# Minibinder replacements against a Patescibacteria four-helix bundle

The binder covers a helical face of a four-helix bundle protein from the Patescibacteria group, along with the loops beside it. This surface mixes aromatic and aliphatic side chains with charged ones, most of them basic.

Target sequence: MPYNNYPKYNNYNRPSGGSYSPKKPVKSFMDLEIYQQALAASVAAAGITLIKDKKKKERIKEEAENLIIHNLLPCALGLPHLIAEAHSFRFGAGTDCLVLLEKTMVNCNKLVVYLEQVRDICQTSKEHDFFQELIKKYLYIRRKTLNLQRVWKKYIEHPDVPLPKLPLR

Starting binder, 73 residues: DDDDDFFDDEELSDDEFNNFLAFFDDAIDVYAAANGGHLTPEAKAYLLRRLRRMRKFLTKDQYDRLYDRVMDR

Computed backbone of the complex, before any changes:
Amino acid sequence: MPYNNYPKYNNYNRPSGGSYSPKKPVKSFMDLEIYQQALAASVAAAGITLIKDKKKKERIKEEAENLIIHNLLPCALGLPHLIAEAHSFRFGAGTDCLVLLEKTMVNCNKLVVYLEQVRDICQTSKEHDFFQELIKKYLYIRRKTLNLQRVWKKYIEHPDVPLPKLPLR
Amino acid sequence: DDDDDFFDDEELSDDEFNNFLAFFDDAIDVYAAANGGHLTPEAKAYLLRRLRRMRKFLTKDQYDRLYDRVMDR
Repeated sequence: MPYNNYPKYNNYNRPSGGSYSPKKPVKSFMDLEIYQQALAASVAAAGITLIKDKKKKERIKEEAENLIIHNLLPCALGLPHLIAEAHSFRFGAGTDCLVLLEKTMVNCNKLVVYLEQVRDICQTSKEHDFFQELIKKYLYIRRKTLNLQRVWKKYIEHPDVPLPKLPLR
Repeated sequence: DDDDDFFDDEELSDDEFNNFLAFFDDAIDVYAAANGGHLTPEAKAYLLRRLRRMRKFLTKDQYDRLYDRVMDR
């Protein structure tokens, strides 16, 4: 088996003809529920806007509000990227995908904290229930990510002789 | 203590099995796509060896279901 040469990893090289399959021959990271939920949560987070107190400005409070949003948004926008990256390494050698799933869970915890800070400190376009639902969504994403990590760990940490690199790695 | 299960010793929960099923089907689809929608004998052997290592976490019915998915491609 390792005796045979394996095809090199390339861009998509499909034989034309003979194999017509309109149904997904290859799954994508976009099919993961945690990706879909993280993307939706990032869109919701990006919709949070700060509302200025009428005509009165307090520089220290405004600076704190801006800093909290400045930290929230990159974390929220980056979460689907971490999940997509972890998925890309799912069949690779080593434990890179498990590390990326761990980072995903750490960032879910950070997002809960940022959202509590925005809810309690900032005046925003969103009401209390919006933040509570978004916090619940990130806790859900964290729990599902842990479940995926446990399953993928059982498969990954005891590899056999690897097959040749796949076209989609 | 099990030989292959030193760290995790239990059958997969329903949620964990669904995650593994999706992961394993993904592996089948990726290797099949590299060969016109069908698994080469080498890819079948590899996937069945990986499935066999997971046997301790699966019921007989779950294992047989996944085995058949490999062999049918």

Binder helix 1 lies across target residues F91, L148, V151, W152 and Y155, while helix 2 meets K154, Y155 and the loop from H158 onward. All structures and binding effects here, however plausible, are computed rather than measured. Each design is compared with its parent, the best design up to that point. Replacements are always in the binder.

## F23S+M54E

F23S+M54E is predicted to be deleterious. In the parent, F23 of helix 1 sits among the target's R90, F91, W152 and Y155, and M54 of helix 2 rests against target K154. The design yields no reliable binding mode, plausibly because both positions lose nonpolar surface.

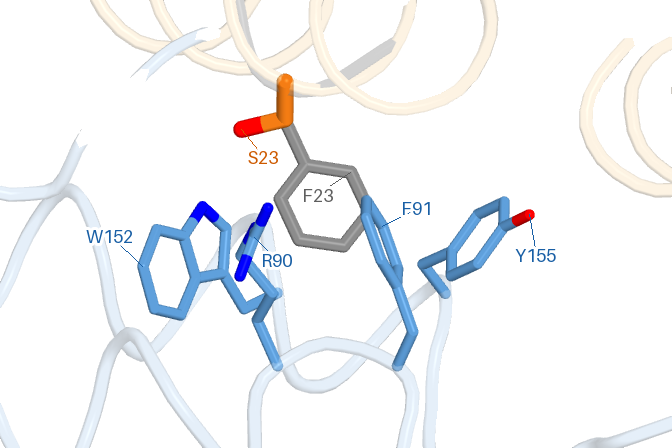
F23S beside R90, F91, W152 and Y155, with the old side chain gray, the new one orange and target residues blue. These views use one predicted model apiece and draw its polar contacts as dashes; only those that persist from model to model count as bonds in the text.

## F23W+R50W

For F23W+R50W, the predicted effect is deleterious, and the model cannot place the binder with confidence. Tryptophan may be too large for the F23 site. On helix 2, it is also unlikely to reproduce the hydrogen bonds from R50 to the target backbone at Y155 and H158.

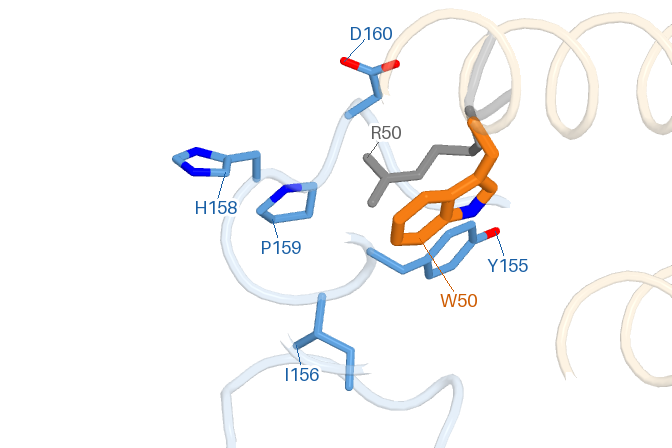
R50W near target Y155, H158 and P159.

## A34H+R50K

A34H+R50K is predicted to be beneficial and becomes the parent. On helix 1, A34 touches only target P167, whereas histidine also reaches L166 and L168. K50 keeps the backbone hydrogen bonds and the packing on Y155, but lets go of P159. The binder shifts, and its R49 loses a salt bridge to target D160. Broader coverage by H34 may explain the gain, though neither replacement is tested alone.

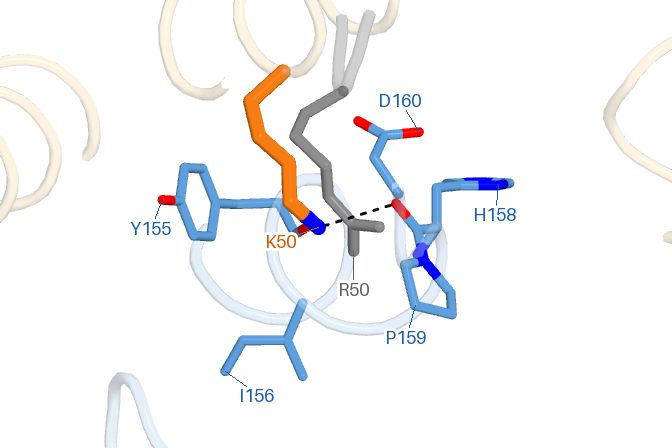
R50K near target Y155, H158 and P159.

## A33D+R53Y

The prediction for A33D+R53Y is neutral, so the parent stays. A33 of helix 1 has no stable contact, and aspartate only grazes target R169. On helix 2, Y53 lies against H158 and D160 as arginine does, but without the salt bridge. A new one, from binder D68 to target K8 in the shifted pose, may compensate.

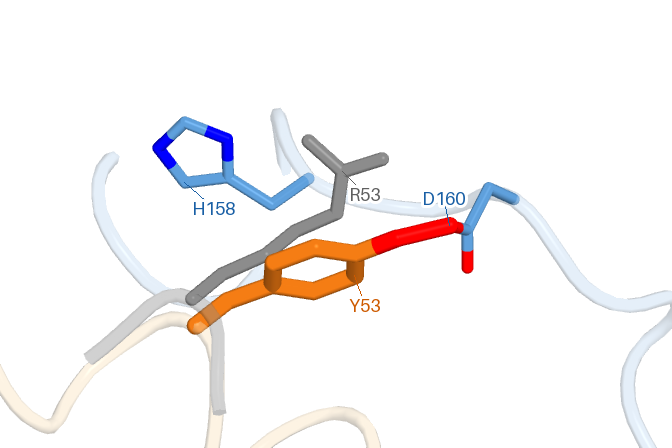
R53Y beside target H158 and D160.

## M54F

M54F is predicted to be deleterious. The ring keeps methionine's contact with target K154 and adds Y155, but the binder moves, separating its L12 from K154 and its F20 from Y155. A rigid ring here seems to displace useful neighbors.

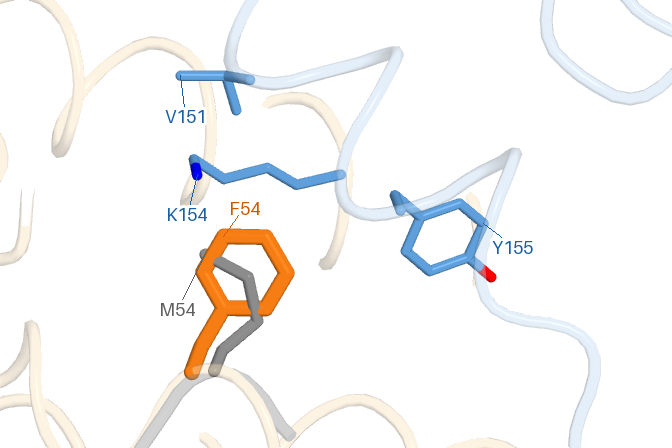
M54F beside target V151, K154 and Y155.

## E42R+F57L

E42R+F57L, both in helix 2, comes out as deleterious in the prediction. Position 42 has no lasting contact with either charge, and L57 meets target K154 as phenylalanine does. The pose changes and binder R53 stops packing against D160, but the contacts give no clear cause.

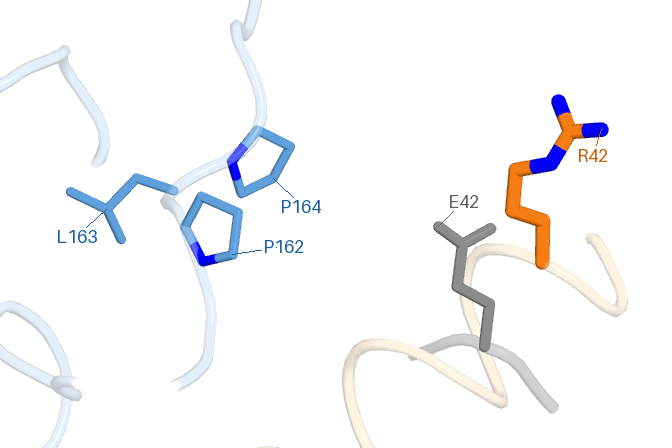
E42R with target P162, L163 and P164.

## A33P+K50N

A33P+K50N is predicted to be strongly deleterious, leaving no dependable model of the complex. Proline may distort helix 1, and asparagine is probably too short to reach the target backbone at Y155 and H158 as K50 does. Either could be responsible.

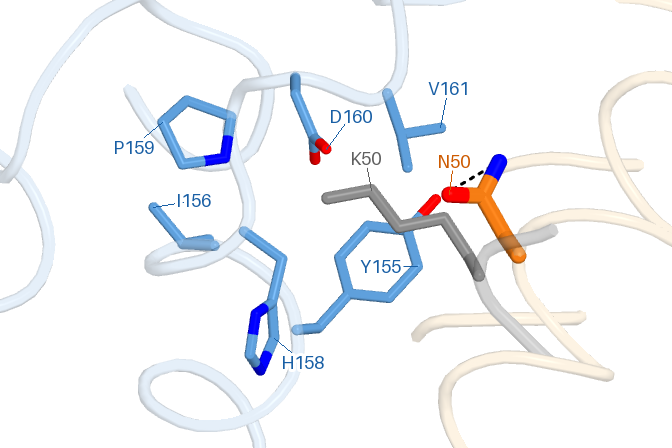
K50N near target Y155, I156 and H158.

## D29K

D29K has a strongly deleterious predicted effect. D29 of helix 1 only brushes the target's K24 and P25, yet with lysine the binder finds no convincing placement. This stretch of the target is rich in lysine, so charge repulsion is a likely reason.

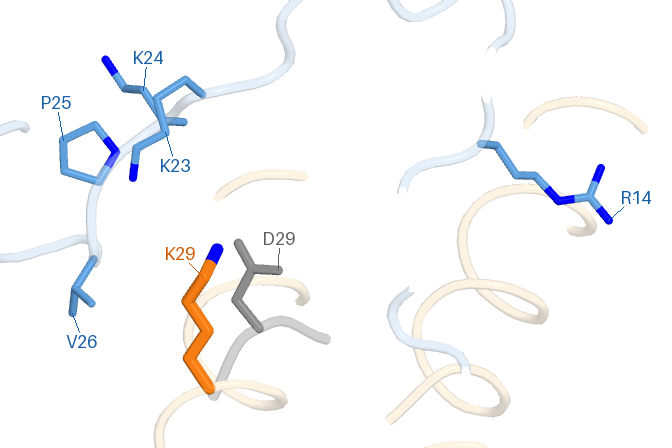
D29K near target K23, K24 and P25.

## D2Y+R49V+K50I

Together, D2Y+R49V+K50I are predicted to be deleterious. Position 2, in the opening loop, stays out of contact. Valine at 49 trades the target's D160 and V161 for L163 and P164, and I50 still touches Y155 but has no side-chain hydrogen-bond donor.

As the binder shifts, its Y31 and Y46 gain contacts, while its N19, F23 and F24 lose V151, W152 and Y155, respectively. Gains at the edge apparently do not make up for a looser center.

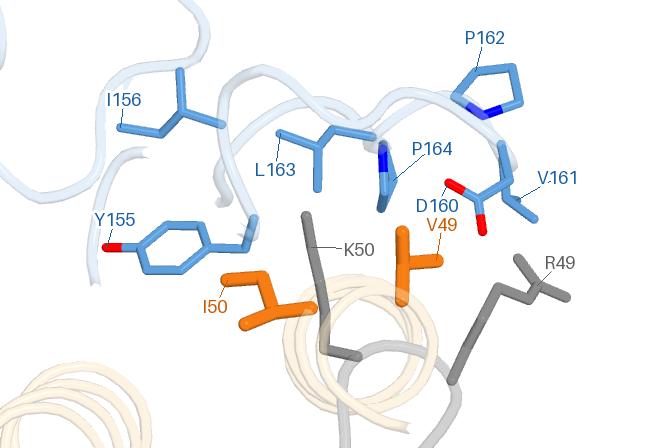
K50I and R49V near target Y155, D160, V161, L163 and P164.

## D15E+R53Y

D15E+R53Y is predicted to be beneficial and is carried forward. D15 of helix 1 has no stable contact in this parent, whereas the longer glutamate forms a salt bridge with target K144 in an adjusted pose. Y53 gives up the salt bridge to D160 but packs against H158, D160 and V161. Since R53Y also appears in a neutral design, E15 is the likelier contributor, although it is not isolated.

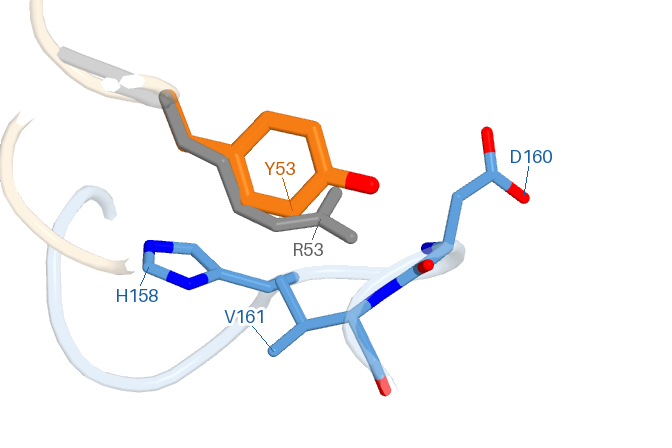
R53Y beside target H158, D160 and V161.

## N19L+F23G

With N19L+F23G, the predicted outcome is strongly deleterious, and no trustworthy pose emerges. N19 of helix 1 lies on target L148 and V151, which should suit leucine. Glycine, however, removes the ring that contacts R90, F91, W152, Y155 and I156, and can weaken the helix, making it the more probable cause.

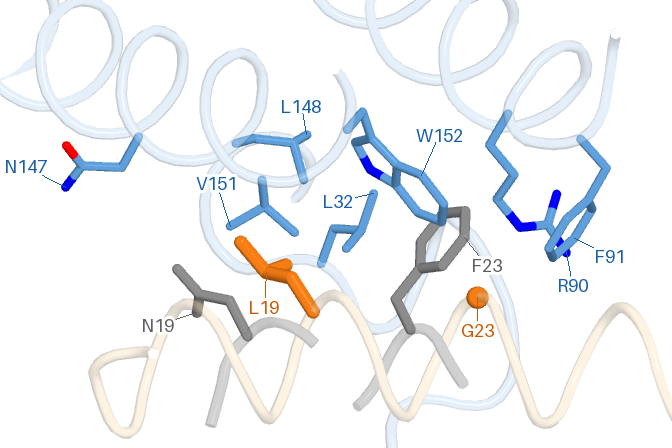
F23G and N19L near target F91, L148, V151 and W152.

## D8P+L12F+E16Q

D8P+L12F+E16Q is predicted to be beneficial, giving a new parent. In the opening loop, position 8 remains out of contact, while F12 extends leucine's contact with target K154 to V151. Q16 of helix 1 rests on V151 like glutamate, but without a charge. The pose shifts, bringing binder M54 against Y155. Better coverage of this nonpolar patch may account for the joint gain.

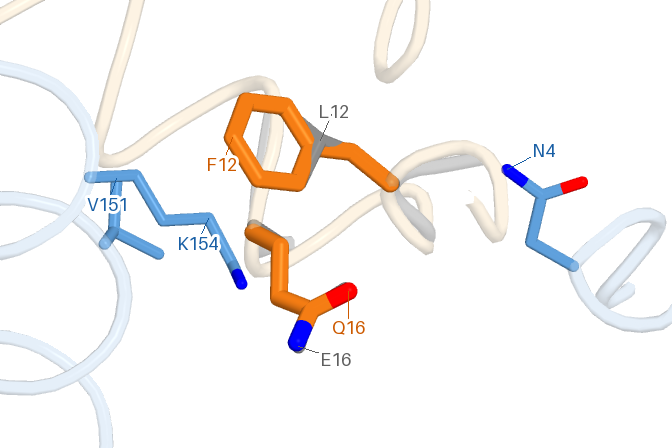
L12F and E16Q beside target V151 and K154.

## E11I

E11I is predicted to be neutral and is not kept. Neither side chain at this loop position holds a contact with the target. A shift brings binder V30 onto L166, and Y31 and Y46 onto L163, with no evident net benefit.

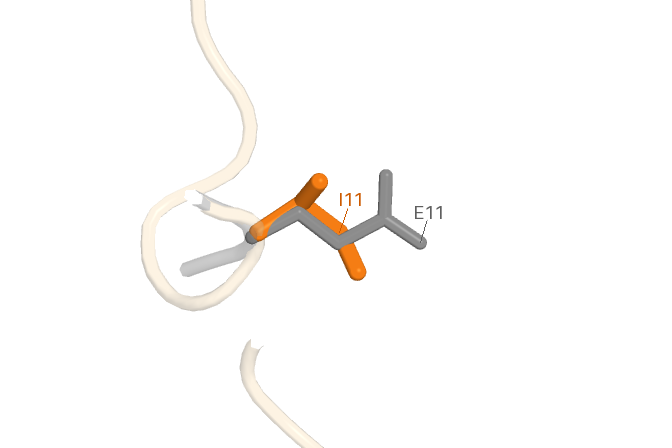
E11I, with no target residue close enough to be drawn.

## E11L

For E11L, the prediction is neutral too, and the parent is unchanged. The pose moves, but leucine also lacks a stable partner, suggesting that nonpolar surface is of little use here.

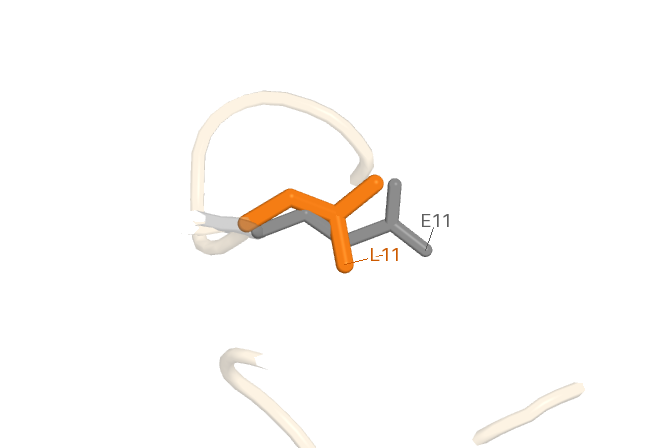
E11L, with no target residue near enough to show.

## F23M+D29K

F23M+D29K is predicted to be strongly deleterious, with no credible binding mode. Methionine replaces the ring in the target's aromatic cluster, and K29 puts a positive charge where this parent has a salt bridge to target K27. D29K is already strongly deleterious alone in an earlier parent, so this says little about methionine.

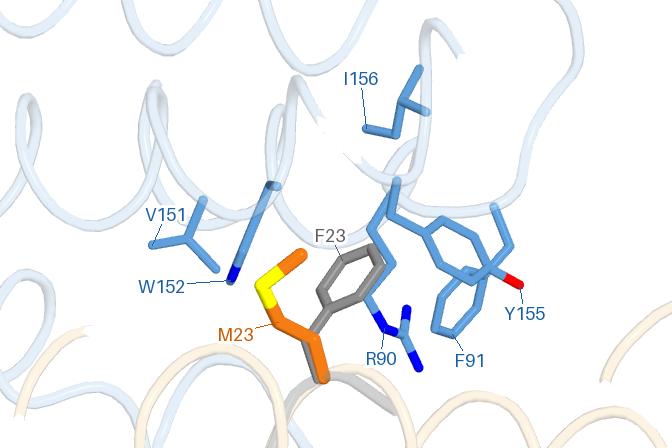
F23M among target F91, W152 and Y155.

## N19I

N19I has a beneficial predicted effect and is retained. Isoleucine keeps asparagine's contacts with target L148 and V151 and adds N147 and P2. The binder settles differently, with its N18 against target M1 and its A22 against P2 and Y3. A nonpolar side chain probably suits this patch better than an amide. This also supports the suspicion that glycine is the problem in N19L+F23G.

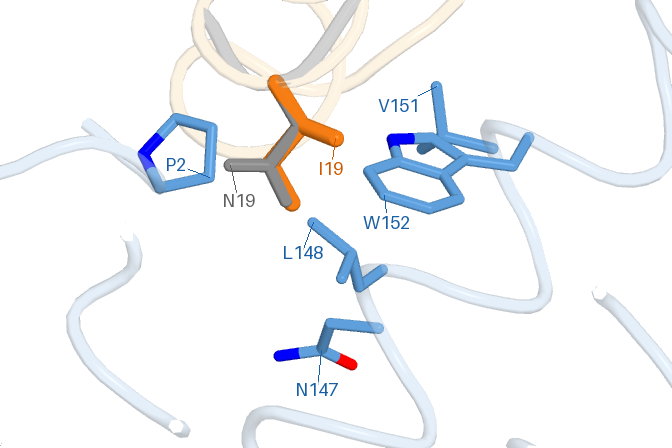
N19I beside target P2, N147, L148 and V151.

## D72N

D72N is predicted to be neutral and is not adopted. This helix 3 position makes no stable target contact as either aspartate or asparagine.

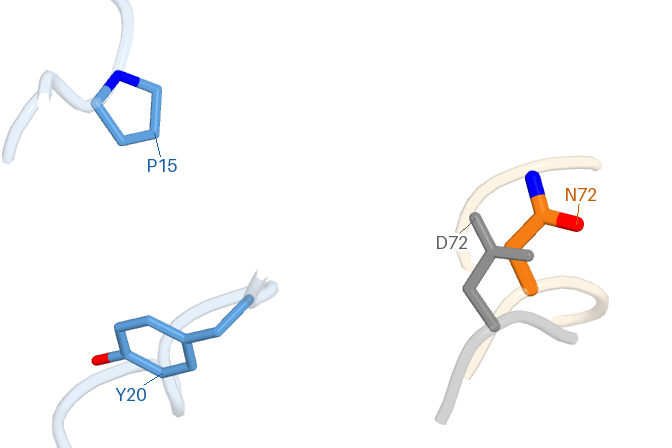
D72N with target P15 and Y20.

## F12A+H34F

The predicted effect of F12A+H34F is strongly deleterious, and the binder's placement becomes unreliable. Alanine removes the ring covering target V151 and K154, while phenylalanine replaces the more polar histidine against L166 and P167. Lost packing at position 12 is a plausible cause, but the two effects cannot be separated.

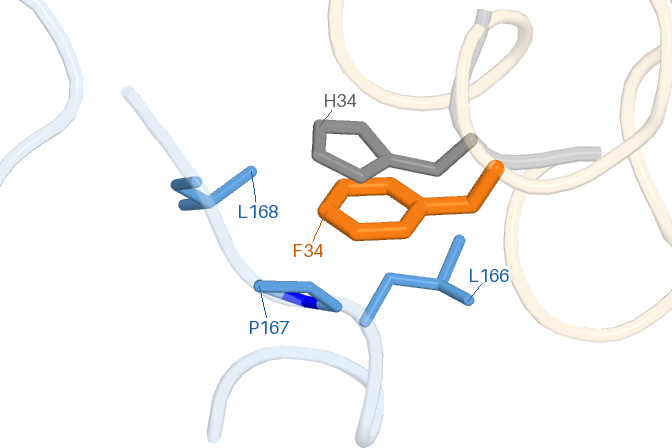
H34F near target L166, P167 and L168.

## Final design

The best design is the parent that carries N19I, with the full set D8P+L12F+D15E+E16Q+N19I+A34H+R50K+R53Y. It is predicted to be far better than the starting binder, and its interface is modelled with confidence.

Final sequence: DDDDDFFPDEEFSDEQFNIFLAFFDDAIDVYAAHNGGHLTPEAKAYLLRKLRYMRKFLTKDQYDRLYDRVMDR

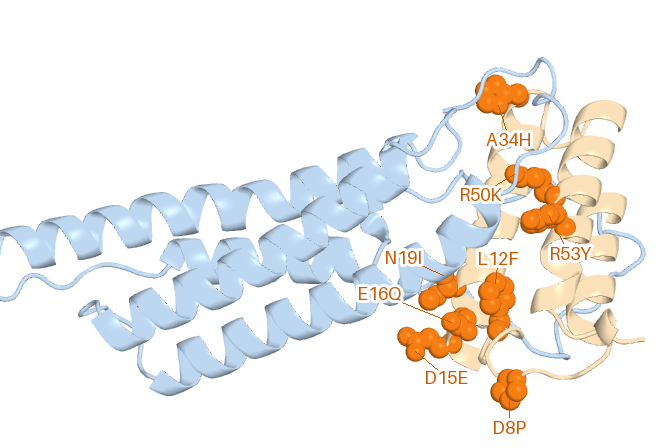
The final complex, with the target pale blue, the binder pale orange and side chains that differ from the start as orange spheres.

## What this target wants

The predictions favor a nonpolar center on helix 1. Binder F23 sits among target R90, F91, W152 and Y155, supported by F20 and F24 on Y155. Isoleucine at 19 covers L148 and V151, and the loop's F12 spans V151 and K154. Every design replacing F23 fares worse, though each carries another replacement as well.

Around that center, the predictions favor acidic binder residues facing basic target ones: E15 with K144, D26 with R90, and D29 near the lysine-rich stretch. Position 50 appears to need a long hydrogen-bond donor, such as lysine, to reach the Y155 backbone. Flexible methionine is preferred to phenylalanine at 54, and H34 against L166 and P167 is worth keeping.

The clearest things to avoid are lysine at 29 and phenylalanine at 54, each predicted to be deleterious alone. Shrinking F12 or F23, or putting proline at 33, also looks risky. The replacements tried at 11 and 72, which lack stable target contacts, bring no predicted benefit.